# Antibody substitutions at an acidic face of a lipoyl-binding domain

A leucine on a β-strand offers a hydrophobic spot among the glutamates and aspartates of this site. The target is a lipoyl-binding domain-containing protein from Bdellovibrionota, possibly a single domain of it.

Target: MAAEGAPKSGEYQDGKLWFQRRSSVVTIGLTDMAIEEIGSVQKIDFPDEGEDFGKGEVVLTIDGSNGSIEVTTPAAGLVQSINEKLTEEPDTVTEDPLEEGWLIKLEIEDPSDLKEYA

Starting antibody Fv: VH: EVQLVESGGGLVQPGRSLRLSCTASGFTFDLYAMSWVRQAPGKGLEWVAEIENKAYSYHTEYAESVKGRFTISRDDSKSIVYLQMNSLRTEDTALYYCTRTNSGRRRGGRPARYRMGVWGKGTTVTVSS VL: DIQMTQSPSSVSASVGDRVTITCRASQSISSRLNWYQQKPGKAPKLLIYAASILRSGVPSRFSGSGSGTDFTLTISSLQPEDFASYFCQQFGSYPLTFGGGTKVEME

Predicted structure:
């Protein structure tokens, strides 16, 4: 009922970010378009786990060899986890942005925030 | 689906004790604070007690009217929050709601965003001679 | 303790009306104020938090404003499902306190 009509996946922020939803948890990462724009990923400024963000707020910043990107949330929520592997191996995002290069998981408040991305 | 289900209410005499339970499901319980709010028949809402998650050392707060008599606690492994109510008074008569609460404590320098975003249906406590 | 004075205690209105509800805090709470809606026999439902942030899924006809001590909830065009009681709640300091409520009822 609460998730009716809300997509399980999508792209947002001008096609630079992707999300995948399983129940109330949304995984977020960069698309290939974002990698093409910023180059090899060099640094990621992760939030703290448990940190509370509104929809569309900047949750982290990624510095690449050719530019930077501010990653926004597709829905309001709490940071459930970060991809801790990336703190030591940030280039994993460059090499596998759609799978191993996931950035954070967000425990979202209401899946209806995602309806605009259907 | 996200649910909070309260239980343990009933009719008791003044001076007796009750323990309320709230069973949570459908969300990551240990990311949230939990609160109790009560509403006397035909009256407004009164915040009663709150317990933070582990990140904030399970810190508790109480309304003055219940301090020393009520104890909030939680069991993260079972996703349950409790309200132990001792020395009950007739003015404790109310419908008791459990809430999933976003902590008002600051993280990363960001503004506090305290809120009670999910409420159970409540459990009725009646204290009468 | 921070006392919350909510007014009016009730308002009679028709579908389509603009409804304004106010809360005043006994001391400054910055923007640390929430608004809840409660229909008879139901649990409260969060509408607005931190004075002005609309909760996910809440219709845009609801808005909140104010900072410091004076706060307002506005329903720009009342709908049939908006007849309910509304409560403000401060989180500026413990103990947390609610306003006395405003019942919005059909004229």
């Amino acid at each position: 009922m609460a998730a009716e009509g809300a997509p399980k996946s999508g792209e947002y922020q001008d096609g630079k970010l992707w999300f995948q939803r399983r129940s109330s948890v949304v995984t977020i990462g960069l698309t290939d378009m974002a990698i093409e724009e910023i180059g090899s990923v060099q640094k990621i400024d992760f939030p703290d786990e448990g940190e509370d963000f509104g929809k569309g707020e900047v949750v982290l910043t990624i510095d690449g060899s050719n530019g930077s990107i501010e990653v926004t949330t597709p829905a309001a929520g709490l940071v459930q986890s970060i991809n801790e592997k990336l703190t030591e191996e940030p280039d994993t995002v460059t090499e596998d942005p759609l799978e191993e290069g996931w950035l954070i998981k967000l425990e979202i408040e209401d899946p209806s925030d995602l309806k605009e991305y259907a | 689906e996200v649910q909070l289900v309260e239980s343990g209410g009933g009719l008791v005499q003044p001076g007796r004790s009750l323990r309320l339970s709230c069973t949570a499901s459908g969300f990551t319980f240990d990311l949230y604070a939990m609160s109790w709010v009560r509403q006397a028949p035909g009256k407004g809402l009164e915040w009663v007690a709150e317990i933070e998650n582990k990140a904030y050392s399970y810190h508790t707060e109480y309304a003055e009217s219940v301090k020393g008599r009520f104890t909030i606690s939680r069991d993260d492994s079972k996703s349950i929050v409790y309200l132990q109510m001792n020395s009950l008074r007739t003015e404790d008569t109310a419908l008791y709601y459990c809430t999933r609460t976003n902590s008002g404590r600051r993280r990363g320098g960001r503004p506090a965003r305290y809120r009670m975003g999910v409420w159970g249906k409540g459990t009725t406590v009646t204290v009468s001679s | 303790d921070i006392q919350m004075t909510q007014s009016p205690s009730s308002v009679s209105a028709s579908v389509g009306d603009r409804v304004t509800i106010t809360c005043r805090a006994s001391q400054s709470i910055s923007s640390r104020l929430n608004w809840y809606q409660q229909k008879p026999g139901k649990a409260p439902k969060l509408l607005i938090y931190a004075a002005s942030i609309l909760r996910s899924g809440v219709p845009s006809r609801f808005s909140g404003s104010g900072s410091g001590t004076d706060f307002t909830l506005t329903i720009s065009s009342l709908q049939p499902e908006d007849f309910a009681s509304y409560f403000c709640q401060q989180f500026g300091s413990y103990p947390l306190t609610f306003g006395g409520g405003t019942k919005v009822e059909m004229e």

All structures and outcomes here are computed predictions, and none has been confirmed by experiment. Numbering runs sequentially along each chain. Antibody residues are marked heavy or light, and the rest are the target's. Each mutant is compared with its parent, the best design so far.

## 1. What do heavy p.Tyr32Val and p.Arg107Gln do?

The modelled interaction gets much weaker. In the parent, heavy Tyr32 rests against Leu78 and Glu107, and heavy Arg107 hydrogen-bonds to the Glu49 backbone. The mutant cannot be placed reliably, and either loss could be responsible.

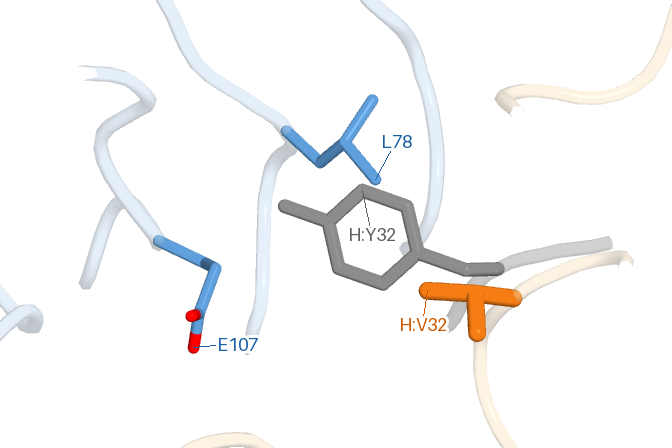
Heavy p.Tyr32Val is overlaid on the parent's pose, with the old side chain gray, the new one orange, and target Leu78 and Glu107 blue. Throughout, dashed lines are the polar contacts of just the one model drawn; only those that persist from model to model count as bonds in the text.

## 2. What if heavy p.Arg107Gln comes with light p.Ser56Arg?

This pair also greatly weakens the modelled interaction. Light Ser56 sits against Asp110 and hydrogen-bonds to Asp113. Arginine may be too bulky there despite its complementary charge, but the pose is uncertain and heavy Arg107 is lost too.

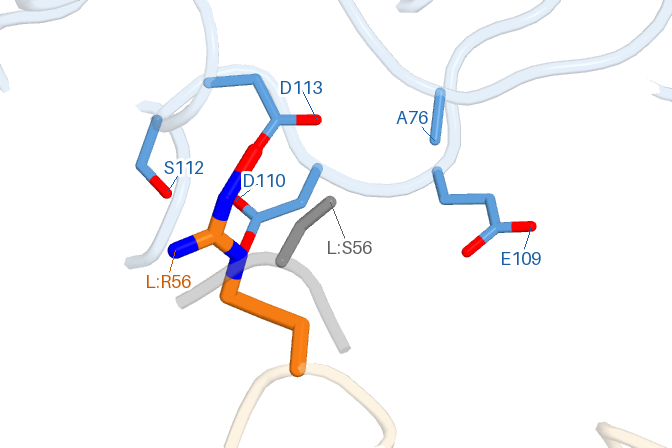
Light p.Ser56Arg is shown near Asp110, Ser112 and Asp113.

## 3. How do heavy p.Arg110Gly and p.Pro111Gly fare?

The modelled interaction is about unchanged, and the parent stays. Heavy Arg110 gives up salt bridges to Glu51 and Glu57, a backbone bond to Asp52 and contact with Phe53; heavy Pro111 has no steady partner to lose. Heavy Asn102 also releases Asp52. Neighbors appear to compensate: heavy Arg105 bonds backbone to backbone with Asp52, heavy Arg106 pairs with Glu57, and heavy Arg107 with Asp45.

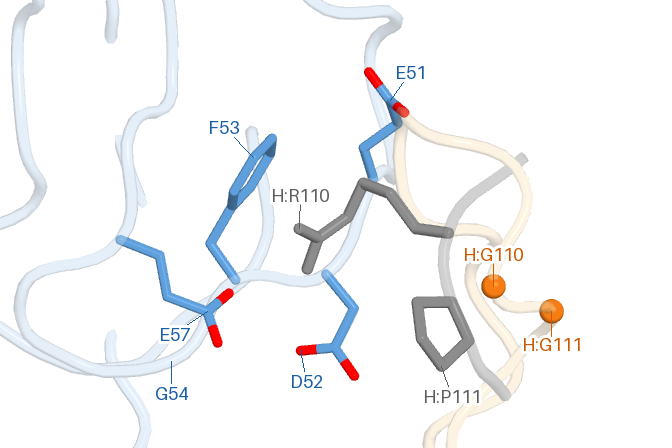
Heavy p.Arg110Gly and p.Pro111Gly appear beside Glu51, Asp52, Phe53 and Glu57.

## 4. What follows from heavy p.Tyr32Met and p.Arg113Gln?

A weaker modelled interaction results, with no dependable pose. Methionine replaces the ring lying against Leu78 and Glu107, and neutral glutamine cannot keep heavy Arg113's salt bridge to Glu57. Their effects cannot be separated.

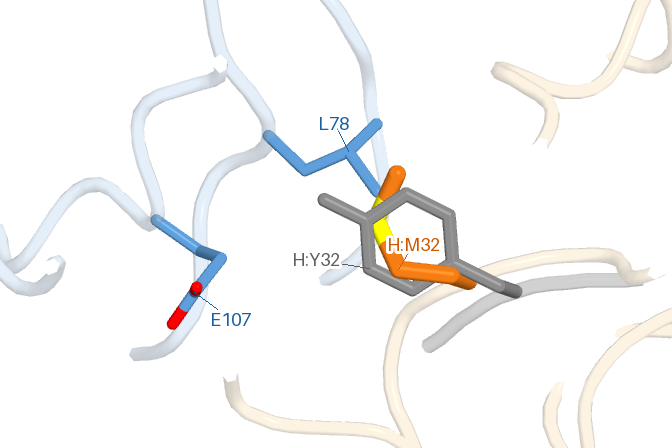
Heavy p.Tyr32Met is shown with Leu78 and Glu107.

## 5. What does light p.Arg55Thr change?

It makes the modelled interaction far weaker. Light Arg55 lies against Glu109 and forms a salt bridge with it. The mutant's placement is unclear, but short, uncharged threonine probably replaces neither contact.

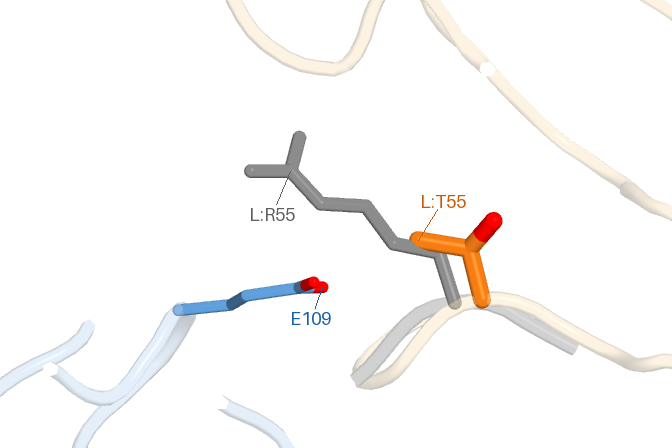
Light p.Arg55Thr appears beside Glu109.

## 6. What happens with heavy p.Phe27Asn?

The modelled interaction weakens sharply, leaving no reliable pose. Heavy Phe27 only grazes Ser24 and Glu107, so contacts do not explain this. Its ring may support the first heavy-chain binding loop, CDR-H1.

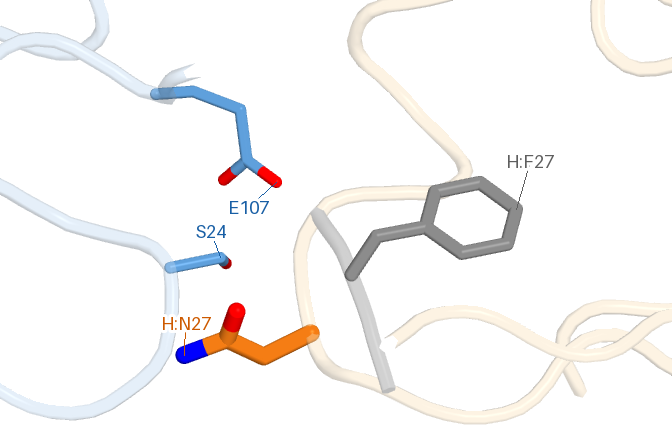
Heavy p.Phe27Asn is laid onto the parent's pose near Ser24 and Glu107.

## 7. How does heavy p.Thr28Arg compare?

Its modelled interaction is much weaker. Heavy Thr28 hydrogen-bonds to Gln80 and Glu107. No firm pose emerges, but a long arginine probably cannot reproduce that close geometry, even beside an acid.

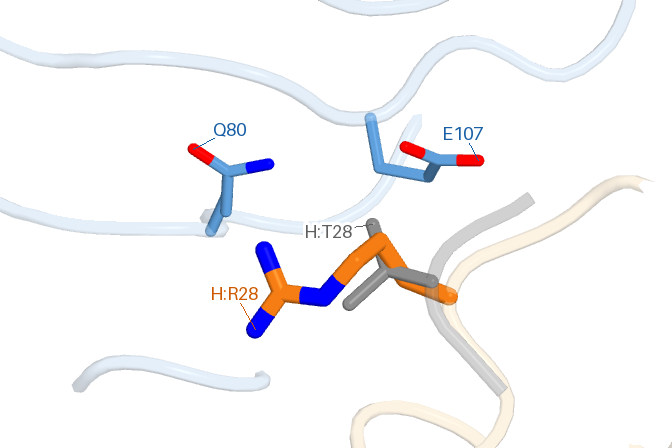
Heavy p.Thr28Arg is shown with Gln80 and Glu107.

## 8. What comes of heavy p.Gly117Asn?

The modelled interaction gets stronger, and this mutant becomes the parent. Glycine has no steady target contact, whereas asparagine rests against Glu109. Heavy Arg100 also gains a hydrogen bond to the Glu109 backbone, and heavy Thr28 settles against Glu107. The polar side chain seems to fill unused space.

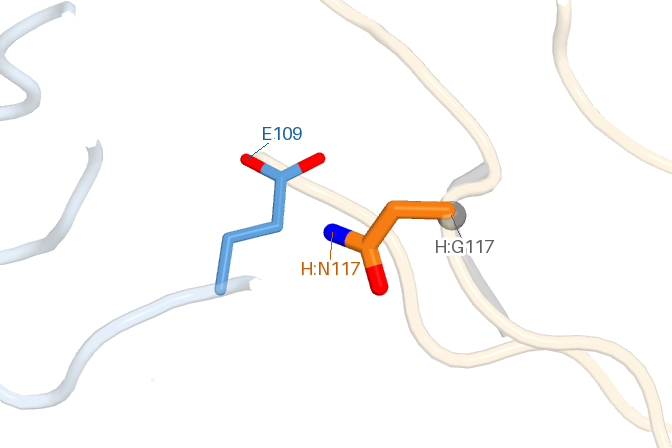
Heavy p.Gly117Asn appears beside Glu109.

## 9. What do heavy p.Arg113Lys and light p.Ser56Arg do?

They leave the modelled interaction far weaker and the pose unresolved. Lysine keeps the charge that heavy Arg113 offers Glu57, while light Ser56 loses its small hydroxyl side chain beside Asp110 and Asp113. Both mutants carrying light Arg56 fare poorly, though neither isolates it.

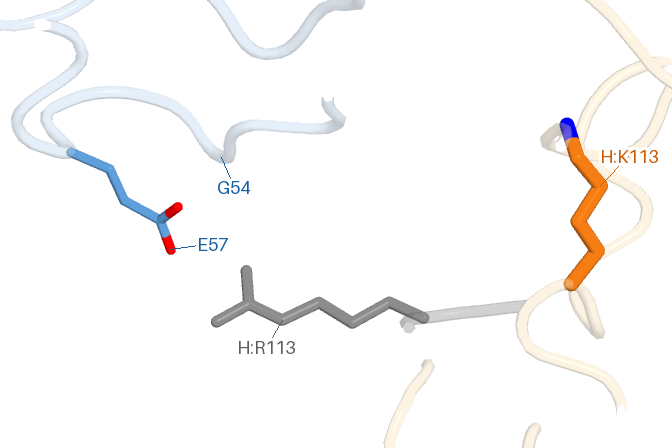
Heavy p.Arg113Lys is overlaid on the parent's pose near Gly54 and Glu57.

## 10. What about heavy p.Tyr32Arg with light p.Arg55His?

The modelled interaction becomes much weaker. The ring against Leu78 and Glu107 goes, and shorter, mostly neutral histidine is unlikely to keep light Arg55's salt bridge to Glu109. Either could matter, and the new contacts are uncertain.

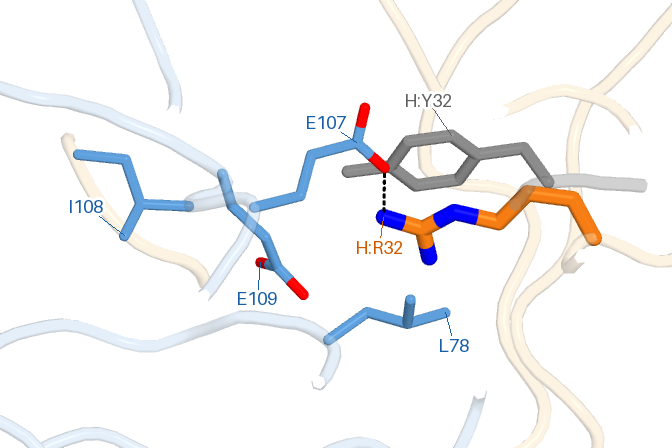
Heavy p.Tyr32Arg is shown with Leu78, Glu107 and Glu109.

## 11. What does heavy p.Tyr32Asp do alone?

It weakens the modelled interaction greatly, with no trustworthy pose. Aspartate likely gives up the ring's contact with Leu78 while bringing a repelling charge next to Glu107.

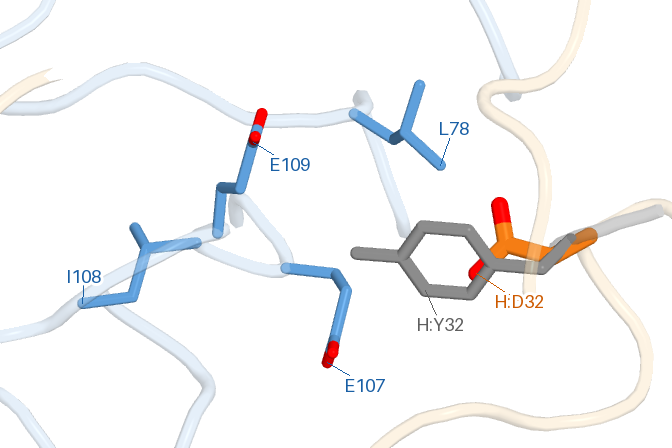
Heavy p.Tyr32Asp is laid onto the parent's pose beside Leu78, Glu107 and Glu109.

## 12. How do heavy p.Leu31Asn and p.Gly108Lys fare?

The result is a far weaker modelled interaction. Heavy Leu31 nestles against Leu78, Gln80 and Glu107, while heavy Gly108 merely brushes Asp48 and Glu51. Lost hydrophobic contact or restricted loop flexibility could explain it, but the mutant has no settled placement.

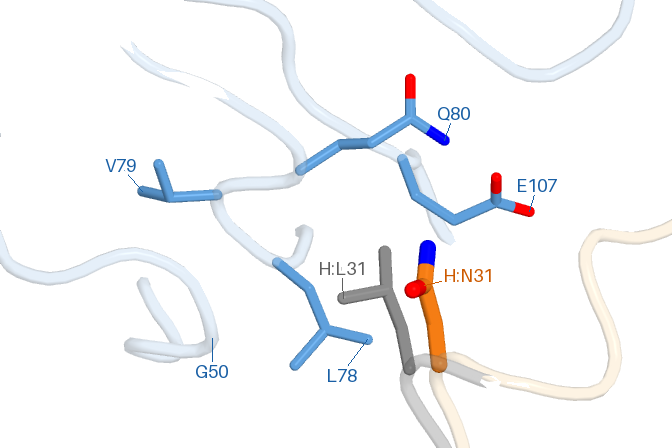
Heavy p.Leu31Asn appears with Leu78, Gln80 and Glu107.

## 13. What is the effect of heavy p.Arg107Asn?

The modelled interaction gets much weaker. Heavy Arg107 bonds to the Glu49 backbone and lies along Gly50 and Glu51. Although the new pose is doubtful, a need for reach and positive charge would fit both this result and the two glutamine mutants at this position.

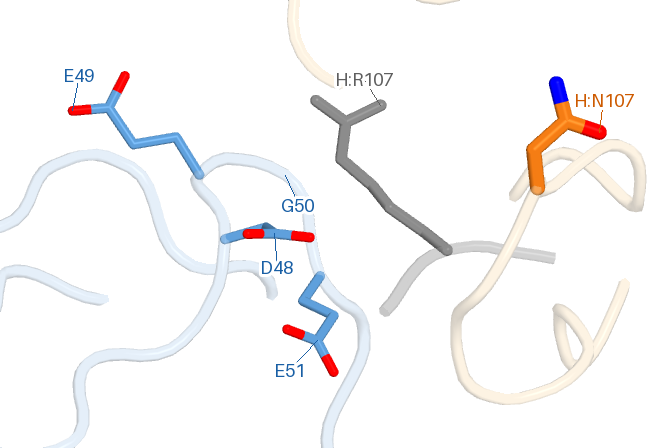
Heavy p.Arg107Asn is overlaid on the parent's pose near Glu49, Gly50 and Glu51.

## 14. What follows from heavy p.Tyr32Ile and p.Asn102Phe?

The modelled interaction grows far stronger, and both substitutions join the parent. Heavy position 102 trades a hydrogen bond to Asp52 for packing against Leu78 and Glu109, while heavy Ile32 only skims Leu78 and Glu107. The new ring may take over covering Leu78, though neither substitution is tested alone.

Nearby, heavy Arg105 gains a backbone bond to Asp52, and heavy Arg106 and Arg107 form salt bridges with Glu57 and Glu51, respectively. Heavy Arg110 leaves Asp52 and Phe53, and heavy Thr28 loses its packing against Glu107.

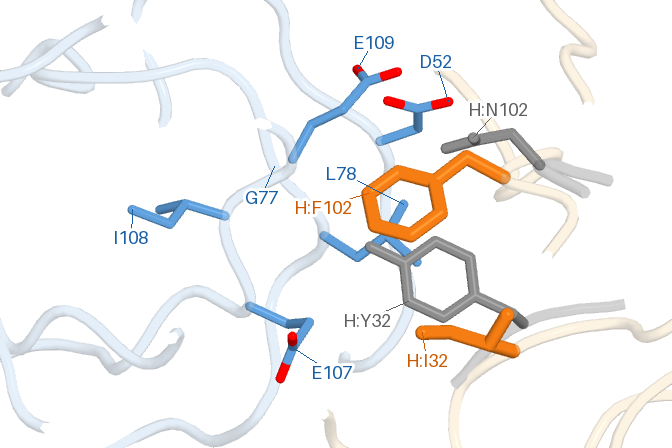
Heavy p.Asn102Phe and p.Tyr32Ile are shown with Asp52, Leu78, Glu107 and Glu109.

## 15. What happens with heavy p.Ile32Arg and light p.Phe91His?

The modelled interaction weakens. Heavy Arg32 lies against Leu78 and gains a salt bridge to Glu107, but heavy Leu31 loses its packing with both, and heavy Arg106 loses its bond to the Asp52 backbone. Arginine may crowd its neighbor. Light position 91 has no steady target contact either way, but could act indirectly.

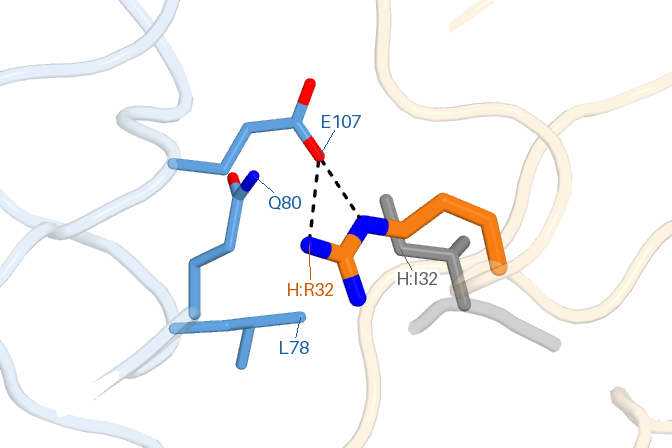
Heavy p.Ile32Arg appears with Leu78, Gln80 and Glu107.

## 16. What do heavy p.Arg105Thr and p.Arg115Asn change?

They make the modelled interaction much weaker. Heavy Thr105 keeps the backbone bond to Asp52 but lacks the salt bridges to Asp48 and Glu51. Heavy Asn115 hydrogen-bonds to Glu109 in place of salt bridges to Asp52 and Glu109. Heavy Asn117 and light Ser56 also lose contacts, and new packing elsewhere apparently cannot offset the missing charges.

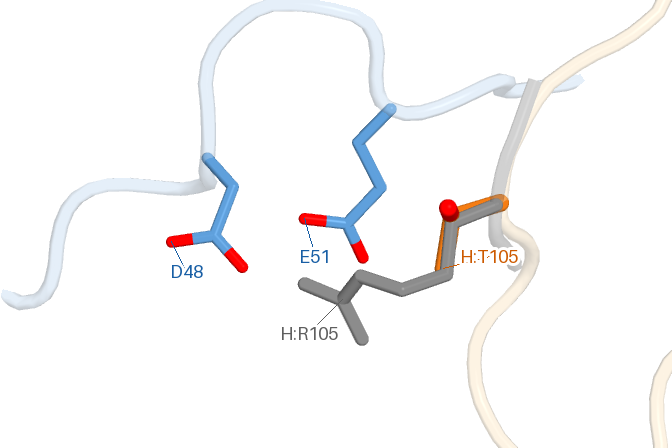
Heavy p.Arg105Thr is shown beside Asp48 and Glu51.

## What does this target want from a binder?

The best design is mutant 14, carrying heavy p.Tyr32Ile, p.Asn102Phe and p.Gly117Asn. Its interface is confidently predicted, and its modelled interaction is far stronger than the starting design's.

Final Fv: VH: EVQLVESGGGLVQPGRSLRLSCTASGFTFDLIAMSWVRQAPGKGLEWVAEIENKAYSYHTEYAESVKGRFTISRDDSKSIVYLQMNSLRTEDTALYYCTRTFSGRRRGGRPARYRMNVWGKGTTVTVSS VL: DIQMTQSPSSVSASVGDRVTITCRASQSISSRLNWYQQKPGKAPKLLIYAASILRSGVPSRFSGSGSGTDFTLTISSLQPEDFASYFCQQFGSYPLTFGGGTKVEME

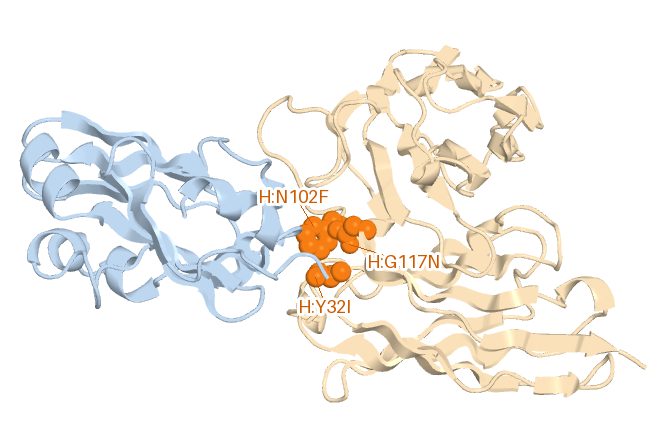
The whole complex shows the target in pale blue and the antibody in pale orange, with substituted side chains as orange spheres.

The predictions favor hydrophobic cover for Leu78, from heavy Leu31 and Phe102, alongside long, positive side chains facing the acids. Heavy Arg105, Arg107 and Arg115 together reach Asp48, Glu51, Asp52 and Glu109, and light Arg55 now pairs with Asp110. Heavy Arg106, Arg110 and Arg113 share Glu57, with heavy Arg110 appearing dispensable in the starting design.

Compact polar residues are favored for close hydrogen bonds: heavy Thr28 with Gln80 and Glu107, heavy Asn117 with Glu109, and light Ser56 with Ser112 and Asp113.

The predictions disfavor an acid at heavy position 32, asparagine in place of heavy Phe27, and short neutral replacements for heavy Arg107 or light Arg55. Nor do they reward positive charge everywhere: arginine fares poorly at heavy position 28 and, in paired substitutions, at heavy 32 and light 56.